Researcher: The target is a lipoate--protein ligase from a Candidatus Diapherotrites archaeon, possibly just one domain of it: MYKIPQGKLVKIELDFDPKGKLIEAVKVTGDFFIYPEDSIRMIENRFMGLPLDKKFMAESLSGFLAENEIQVFGFSPEDLAHAILMAAGMEK

The binder is a nanobody of 113 residues, starting as: QVQLQESGGGLVQAGGSLRLSCAASGNIFSSGQMGWYRQAPGKEREFVAAILSSGLAAYADSVKGRFTISRDNAKNTVYLQMNSLKPEDTAVYYCASGQGRYWGQGTQVTVSS

The two are predicted to dock like this:
């Protein structure tokens, strides 16, 4: 579980390849609103195969949200990328 | 139909350099991330580098500072410049798109000491 810098809590369950540092699966739960309602699964799927790199993940998610008209309240793409790196033990 | 074609592999001495190229189908090249992966005999596939359509790149720690990924959108081509090569870099190098869903056939890189 991770508290983002702006006060919201997200819980990250992460599978990743420790040698390649690629995301294999992620599940995101916590204090956020997302529209359309079931879009969190689309976001989780978008992270599969991404490298564990903060800017790369954040920019990838930002583009994906815009392309699919997904709205998220409670965290930014940068917040989620940071939380994923914390789950991987790569950032505090 | 997605097609990825790697080239530029070969035998090189430690400390040397190689540049790999990957020609990709236009649609998948312009809309997705492109990446390089490698697999040595008897080992699991390993991420090397990835680049977004914006040009933003990410690298595995083992190659940071030595390898550079780049893209030429006009040629639908991704490059991997490999400098300061080490014997540990010996592997088949694969170009991939779709976050690893589409792969080329691979090109062998062998680094001798």
């Amino acid at each position: 579980m991770y508290k983002i810098p702006q006060g919201k809590l997200v819980k990250i369950e992460l599978d990743f390849d420790p040698k390649g540092k690629l995301i294999e699966a992620v599940k995101v739960t916590g204090d956020f609103f997302i529209y359309p309602e079931d879009s969190i699964r689309m976001i989780e799927n978008r992270f599969m195969g991404l490298p564990l790199d903060k800017k790369f993940m954040a920019e990838s998610l930002s583009g994906f949200l815009a392309e699919n008209e997904i709205q998220v309240f409670g965290f930014s793409p940068e917040d989620l990328a940071h939380a994923i790196l914390m789950a991987a033990g790569m950032e505090k | 139909q997605v097609q990825l074609q790697e080239s530029g592999g070969g035998l090189v001495q430690a400390g040397g350099s190689l540049r790999l190229s990957c020609a990709a189908s236009g649609n998948i090249f312009s809309s997705g991330q492109m990446g390089w992966y490698r697999q040595a005999p008897g080992k699991e596939r390993e991420f090397v580098a990835a680049i977004l359509s914006s040009g933003l790149a990410a690298y595995a720690d083992s190659v940071k500072g030595r390898f550079t990924i780049s893209r030429d959108n006009a040629k639908n081509t991704v490059y991997l410049q490999m400098n300061s090569l080490k014997p540990e870099d010996t592997a088949v190098y694969y170009c991939a798109s779709g976050q690893g869903r589409y792969w080329g056939q691979g090109t062998q890189v062998t680094v001798s000491s």

How does it sit on the target?

Modeller: The structures and binding effects here are all predictions, so they may be mistaken. Residues are numbered sequentially along each chain, not by an antibody scheme.

The nanobody covers helical and loop surface around the target's F56, which meets binder residues Q33, A50, L52 and A58. The binder's L52 and L56 lie against the target's E59, and its S54 hydrogen-bonds to that glutamate. In the framework, Y37 and F47 rest on the target's L22, and D61 forms a salt bridge with the target's K21. From CDR3, Q99 hydrogen-bonds to the target's R46 and M48.

Researcher: The first round is L52F, in CDR2, where the leucine lies against the target's F56 and E59. What happens?

Modeller: It ranks far worse than the starting design. The variant has no reliable placement on the target, so there are no new contacts to read. Phenylalanine is hydrophobic too, but its rigid ring may not fit the space that leucine occupies.

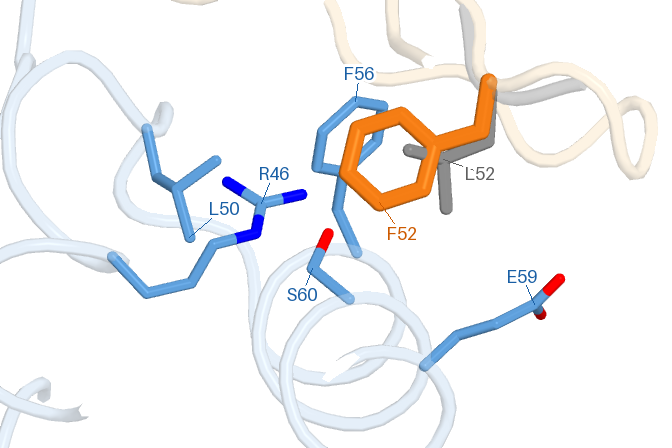
L52F laid onto the earlier pose near target R46, L50, F56, E59 and S60, with the old side chain gray, the new one orange and target residues blue. Here and below, any dashes link polar atoms that lie close in one sampled model; the discussion ignores those that don't recur across predictions.

Researcher: What about F29I, in CDR1? That phenylalanine has no consistent contact with the target.

Modeller: This change is predicted to strengthen binding, and the variant becomes the parent sequence, the best so far and the base for further changes. The isoleucine makes no lasting contact either, though the binder's L52 now also reaches the target's S60. A smaller side chain may let CDR1 settle differently, but the contacts do not establish a cause.

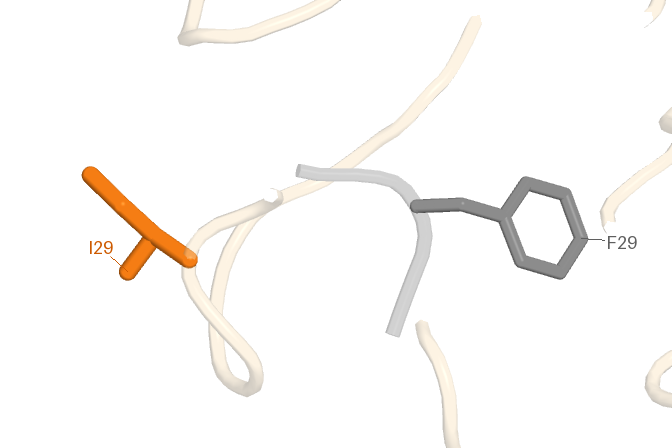
F29I, with the old binder laid onto the new pose and no target residue near enough to draw.

Researcher: Also in CDR1, S31 hydrogen-bonds to the target's E67 and, through backbone, to its R46. How does S31L fare?

Modeller: It ranks far worse, and no dependable pose emerges. Leucine has no hydroxyl to offer the glutamate, and its bulk might disturb the backbone bond, but without a pose both ideas are guesses.

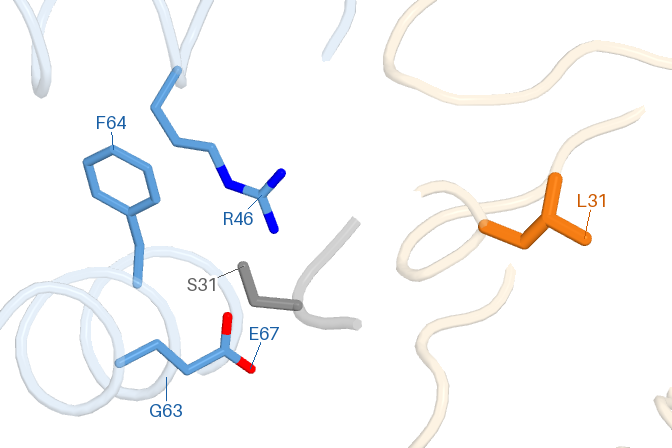
S31L laid onto the earlier pose, beside target R46, G63, F64 and E67.

Researcher: In the parent sequence, L52 touches the target's F56, E59 and S60. What does L52W do?

Modeller: The prediction is much weaker binding, with the nanobody's position left uncertain. Tryptophan is bigger still than phenylalanine, so the two results together suggest little room for a ring against this helix.

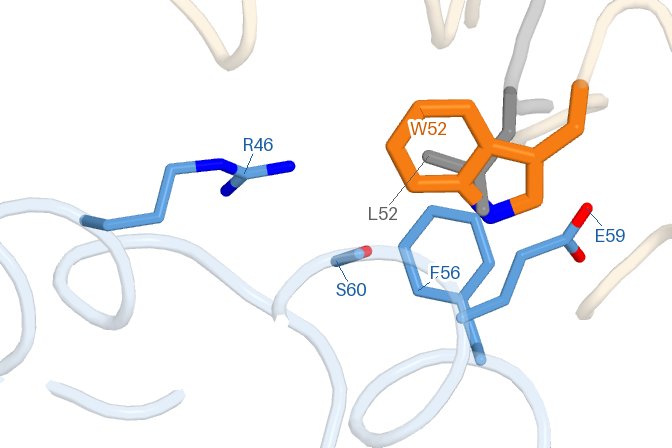
L52W with target R46, F56, E59 and S60.

Researcher: Further along CDR2, the binder's L56 rests against the target's K55, F56 and E59. And L56V?

Modeller: That ranks better, so valine joins I29 in the parent sequence. It keeps the same target neighbors, and the binder's S31 now also nestles against the target's E67. The shorter, branched side chain may cover this patch just as well while letting the loop sit more snugly.

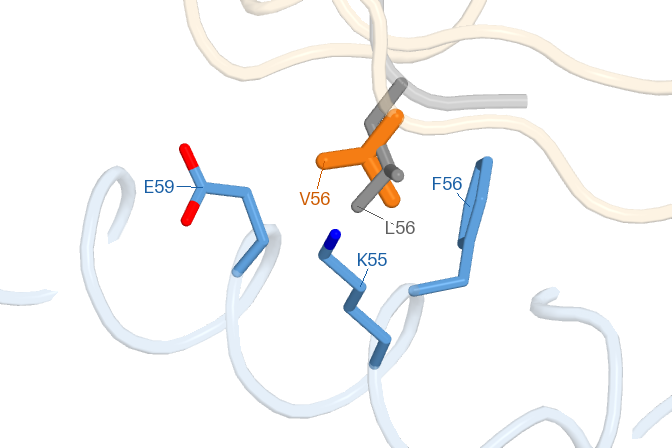
L56V with target K55, F56 and E59.

Researcher: The binder's I51, in CDR2, only grazes the target's F56. What comes of I51F?

Modeller: Predicted binding weakens sharply, and the complex has no trustworthy arrangement. This position usually points into a nanobody's own core, so a ring could distort the loop carrying the neighboring contact residues. That is an inference from the fold, since the contacts say little.

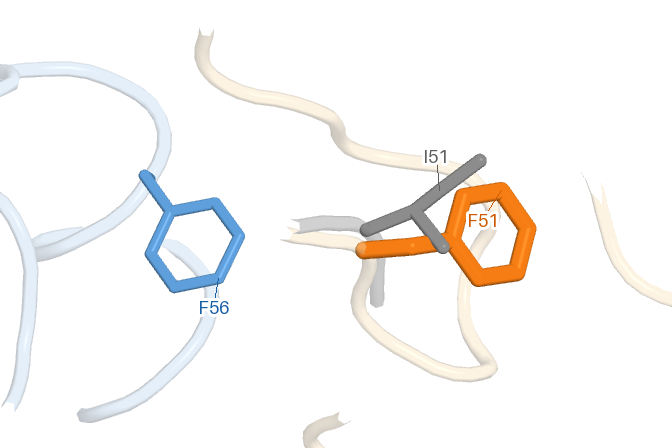
I51F with target F56.

Researcher: The next round is A58R. This CDR2 alanine sits against the target's P51, D53 and F56.

Modeller: The variant ranks far worse. The nanobody adopts a different pose, with the arginine against the target's F33 and Y35. Pairing with the target's D53 might look plausible on paper, but the original spot probably has room only for something small.

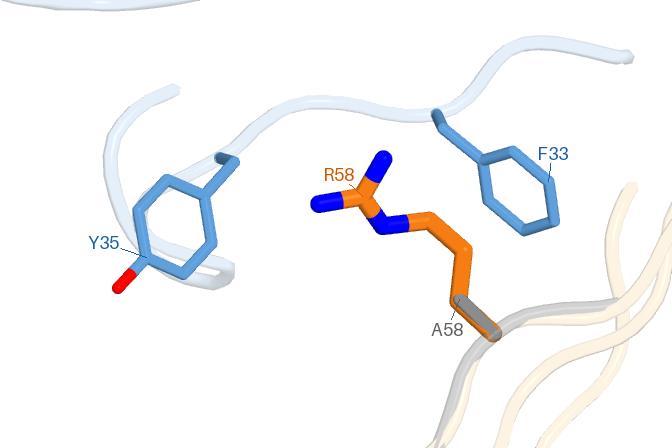
A58R with target F33 and Y35, the old binder laid onto the new pose.

Researcher: Another CDR2 alanine, A50, touches the target's F56. How does A50Q compare?

Modeller: Binding is predicted to strengthen, and the parent sequence now carries F29I/A50Q/L56V. The glutamine stays against the target's F56 and adds a hydrogen bond to the backbone of its G49.

The surrounding bonds rearrange. The binder's Q33 gives up that same G49 backbone and bonds to the target's R46, while Q99 gains the backbone of the target's N45. The binder's S30 loses a bond to the target's E67. Glutamine seems long enough to reach the loop with its amide, perhaps freeing Q33 for another partner.

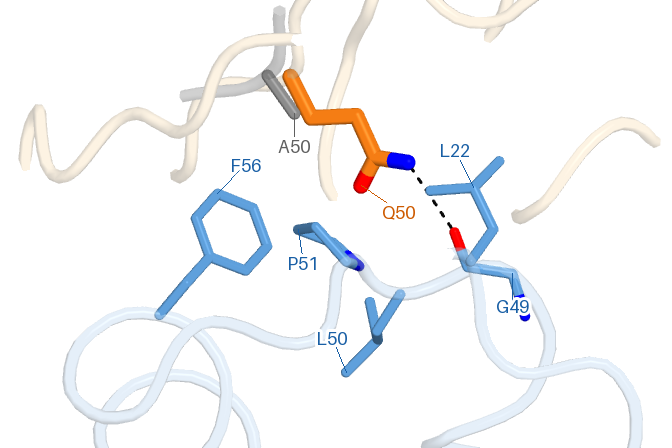
A50Q with target L22, G49, L50, P51 and F56.

Researcher: With Q50 bonded to the target's G49 and lying against its F56, what does Q50R give?

Modeller: A far worse ranking. Arginine keeps both contacts, but the binder's Q33 loses its bond to the target's R46. The extra length, or a positive charge brought toward that target arginine, may be responsible. Keeping the same partners does not guarantee an equally good fit.

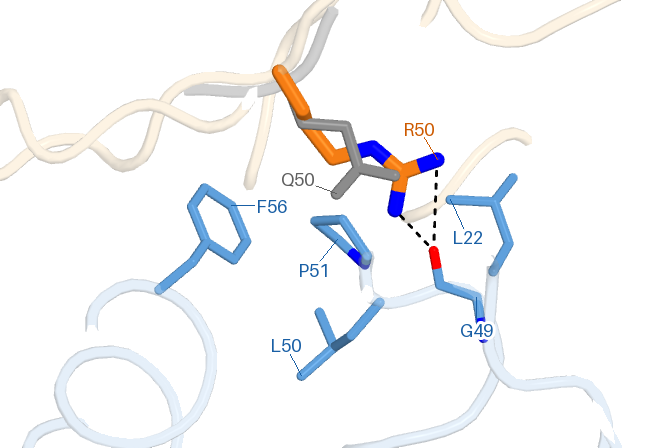
Q50R with target L22, G49, L50, P51 and F56.

Researcher: And Q50H, replacing the same glutamine with the same contacts?

Modeller: Histidine is predicted to weaken binding greatly. It leans on the target's P51 and F56 but misses the G49 backbone. The binder's Y37 gains contact with the target's L22, while its S31 and Q33 lose their bonds to E67 and R46. Taking the variants together, the position appears to suit a flexible, neutral amide that reaches the backbone without unsettling its neighbors.

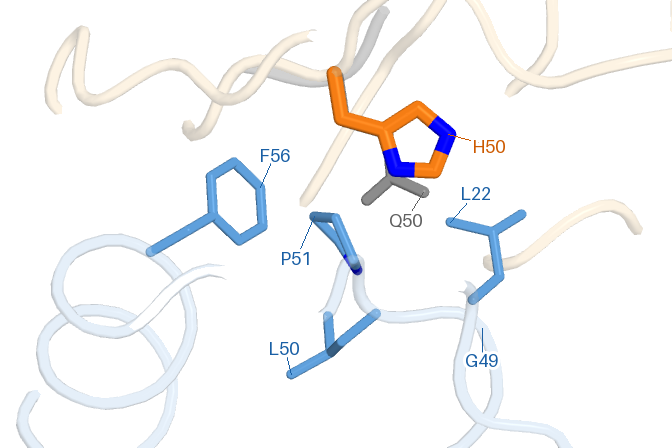
Q50H with target L22, G49, L50, P51 and F56.

Researcher: The binder's S31 currently hydrogen-bonds to the target's E67. What is the effect of S31T?

Modeller: It ranks about the same, and the parent sequence keeps serine. Threonine has a hydroxyl, yet it forms no persistent contact with the target. The bond to E67 apparently contributes little in this background.

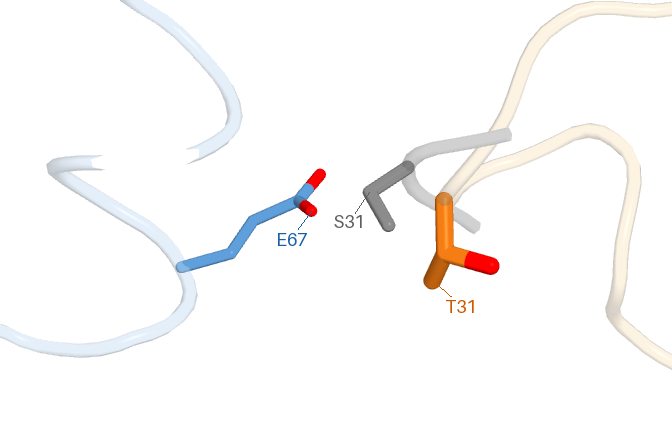
S31T with target E67.

Researcher: Next door in CDR1, S30 has no regular partner on the target at this point. What about S30D?

Modeller: Predicted binding is essentially unchanged, so serine stays. The aspartate lies against the target's R46 and makes a backbone hydrogen bond with it, but the binder's Q33 loses its own bond to that arginine. One interaction may simply replace another.

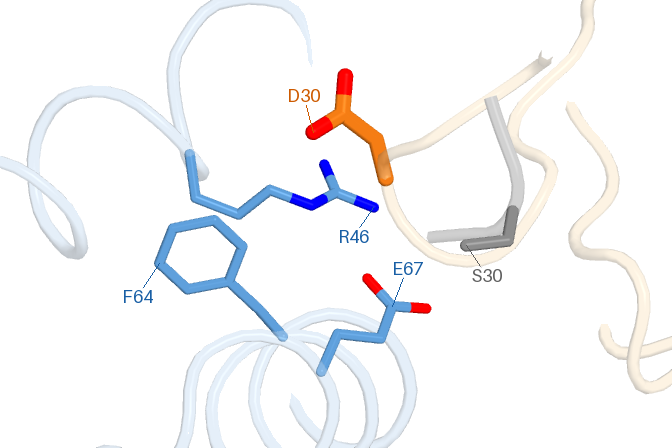
S30D with target R46, F64 and E67, the old binder laid onto the new pose.

Researcher: In CDR2, A57 makes only glancing contact with the target's F56. How does A57Y do?

Modeller: It ranks worse. Despite its size, tyrosine still just brushes that phenylalanine. The binder's Q99 gains a bond to the target's R46 and contact with its L50, but loses the N45 backbone, and Q33 lets go of R46. The ring seems to add no useful surface while shifting the bonds elsewhere.

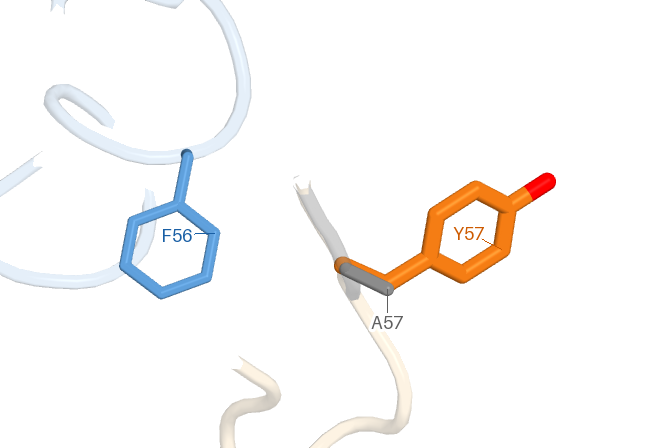
A57Y with target F56.

Researcher: The binder's V56 lies against the target's K55, F56 and E59. What follows from V56A?

Modeller: The change is predicted to weaken binding. Alanine loses the target's K55 and only skims F56 and E59. Since valine outranks both leucine and alanine, the likely requirement is an intermediate size, compact but large enough to cover the patch.

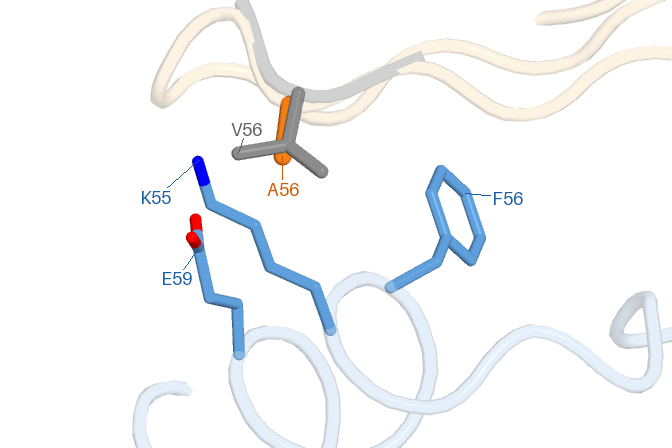
V56A with target K55, F56 and E59.

Researcher: Now S31L on the current parent sequence, where the serine's one contact is its hydrogen bond to the target's E67.

Modeller: The ranking is about level, and the change is not carried forward. Leucine makes no sustained contact with the target. The same change ranked far worse before L56V and A50Q were present, when the serine also had a backbone bond to the target's R46. CDR1 may matter less in the present interface, though neither of those changes can be singled out as the reason.

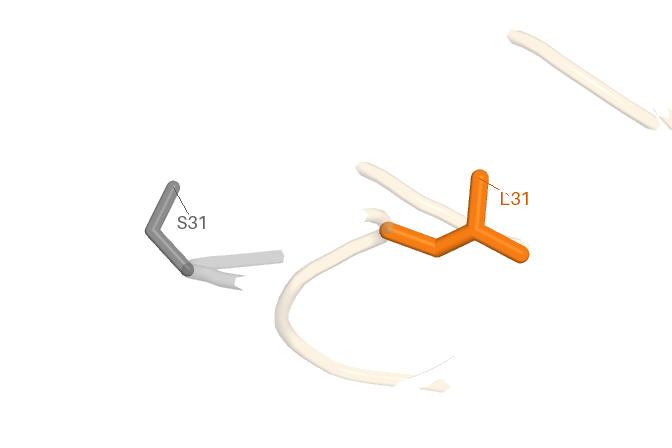
S31L, with the old binder laid onto the new pose and no target residue within drawing range.

Researcher: The binder's L52 still touches the target's F56, E59 and S60. How does L52K turn out?

Modeller: It ranks far worse and yields no credible pose. Lysine could in principle pair with the target's E59, but it probably replaces leucine's branched hydrophobic surface poorly and puts a charge in a sheltered spot.

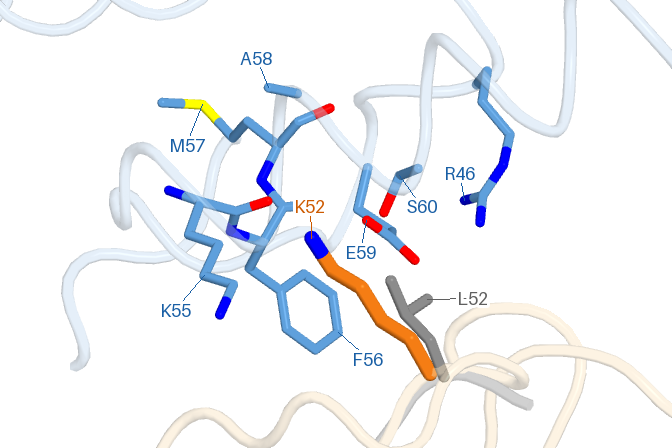
L52K laid onto the earlier pose, among target R46, K55, F56, M57, A58, E59 and S60.

Researcher: And L52F on this parent sequence, with the leucine touching those same residues?

Modeller: Once more the prediction is far weaker binding, with no settled placement. Unlike S31L, this change fares as badly as it did in the earlier background, which suggests that the position needs both leucine's shape and its hydrophobicity.

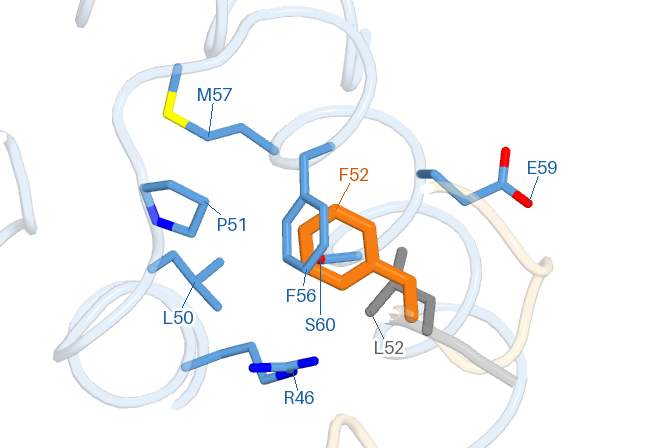
L52F laid onto the earlier pose, among target R46, L50, P51, F56, M57, E59 and S60.

Researcher: Which design is the best overall?

Modeller: The one carrying F29I/A50Q/L56V. It ranks far better than the start and has a confidently predicted interface. Its sequence is: QVQLQESGGGLVQAGGSLRLSCAASGNIISSGQMGWYRQAPGKEREFVAQILSSGVAAYADSVKGRFTISRDNAKNTVYLQMNSLKPEDTAVYYCASGQGRYWGQGTQVTVSS

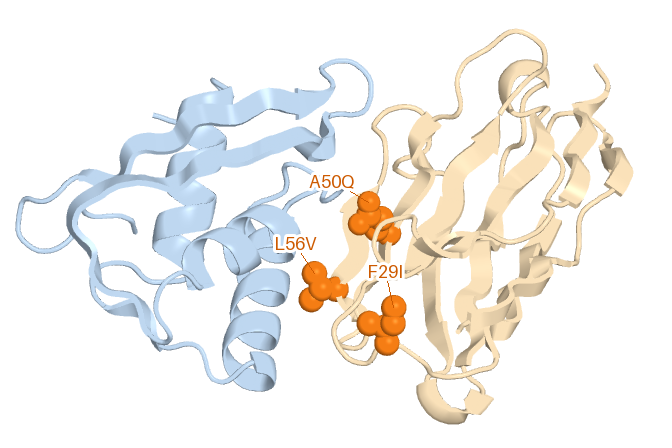
The final complex, with the target pale blue, the binder pale orange and the side chains that differ from the start as orange spheres.

Researcher: What does this target want from a binder?

Modeller: The predictions favor a close fit around the target's F56, built from CDR2. That means leucine at binder position 52, valine at 56 and a small residue such as alanine at 58. At 50 they favor glutamine, which touches F56 while bonding to the target's G49 backbone.

Around that center, the binder's F47 rests on the target's L22 and P51, S54 bonds to E59, Q33 to R46, and Q99 to the backbone of N45, R46 and M48. Those binder residues were never varied, so their individual worth is unknown. In CDR1, isoleucine is preferred to phenylalanine at 29 for unclear reasons, while 30 and 31 tolerate the changes tried on the final sequence.

The predictions disfavor aromatic rings at binder positions 51, 52 and 57, histidine at 50, long positive side chains at 50, 52 and 58, and trimming 56 to alanine. On this surface they favor side chains that match the available space, and a nearby acidic residue is not reason enough to add a positive charge.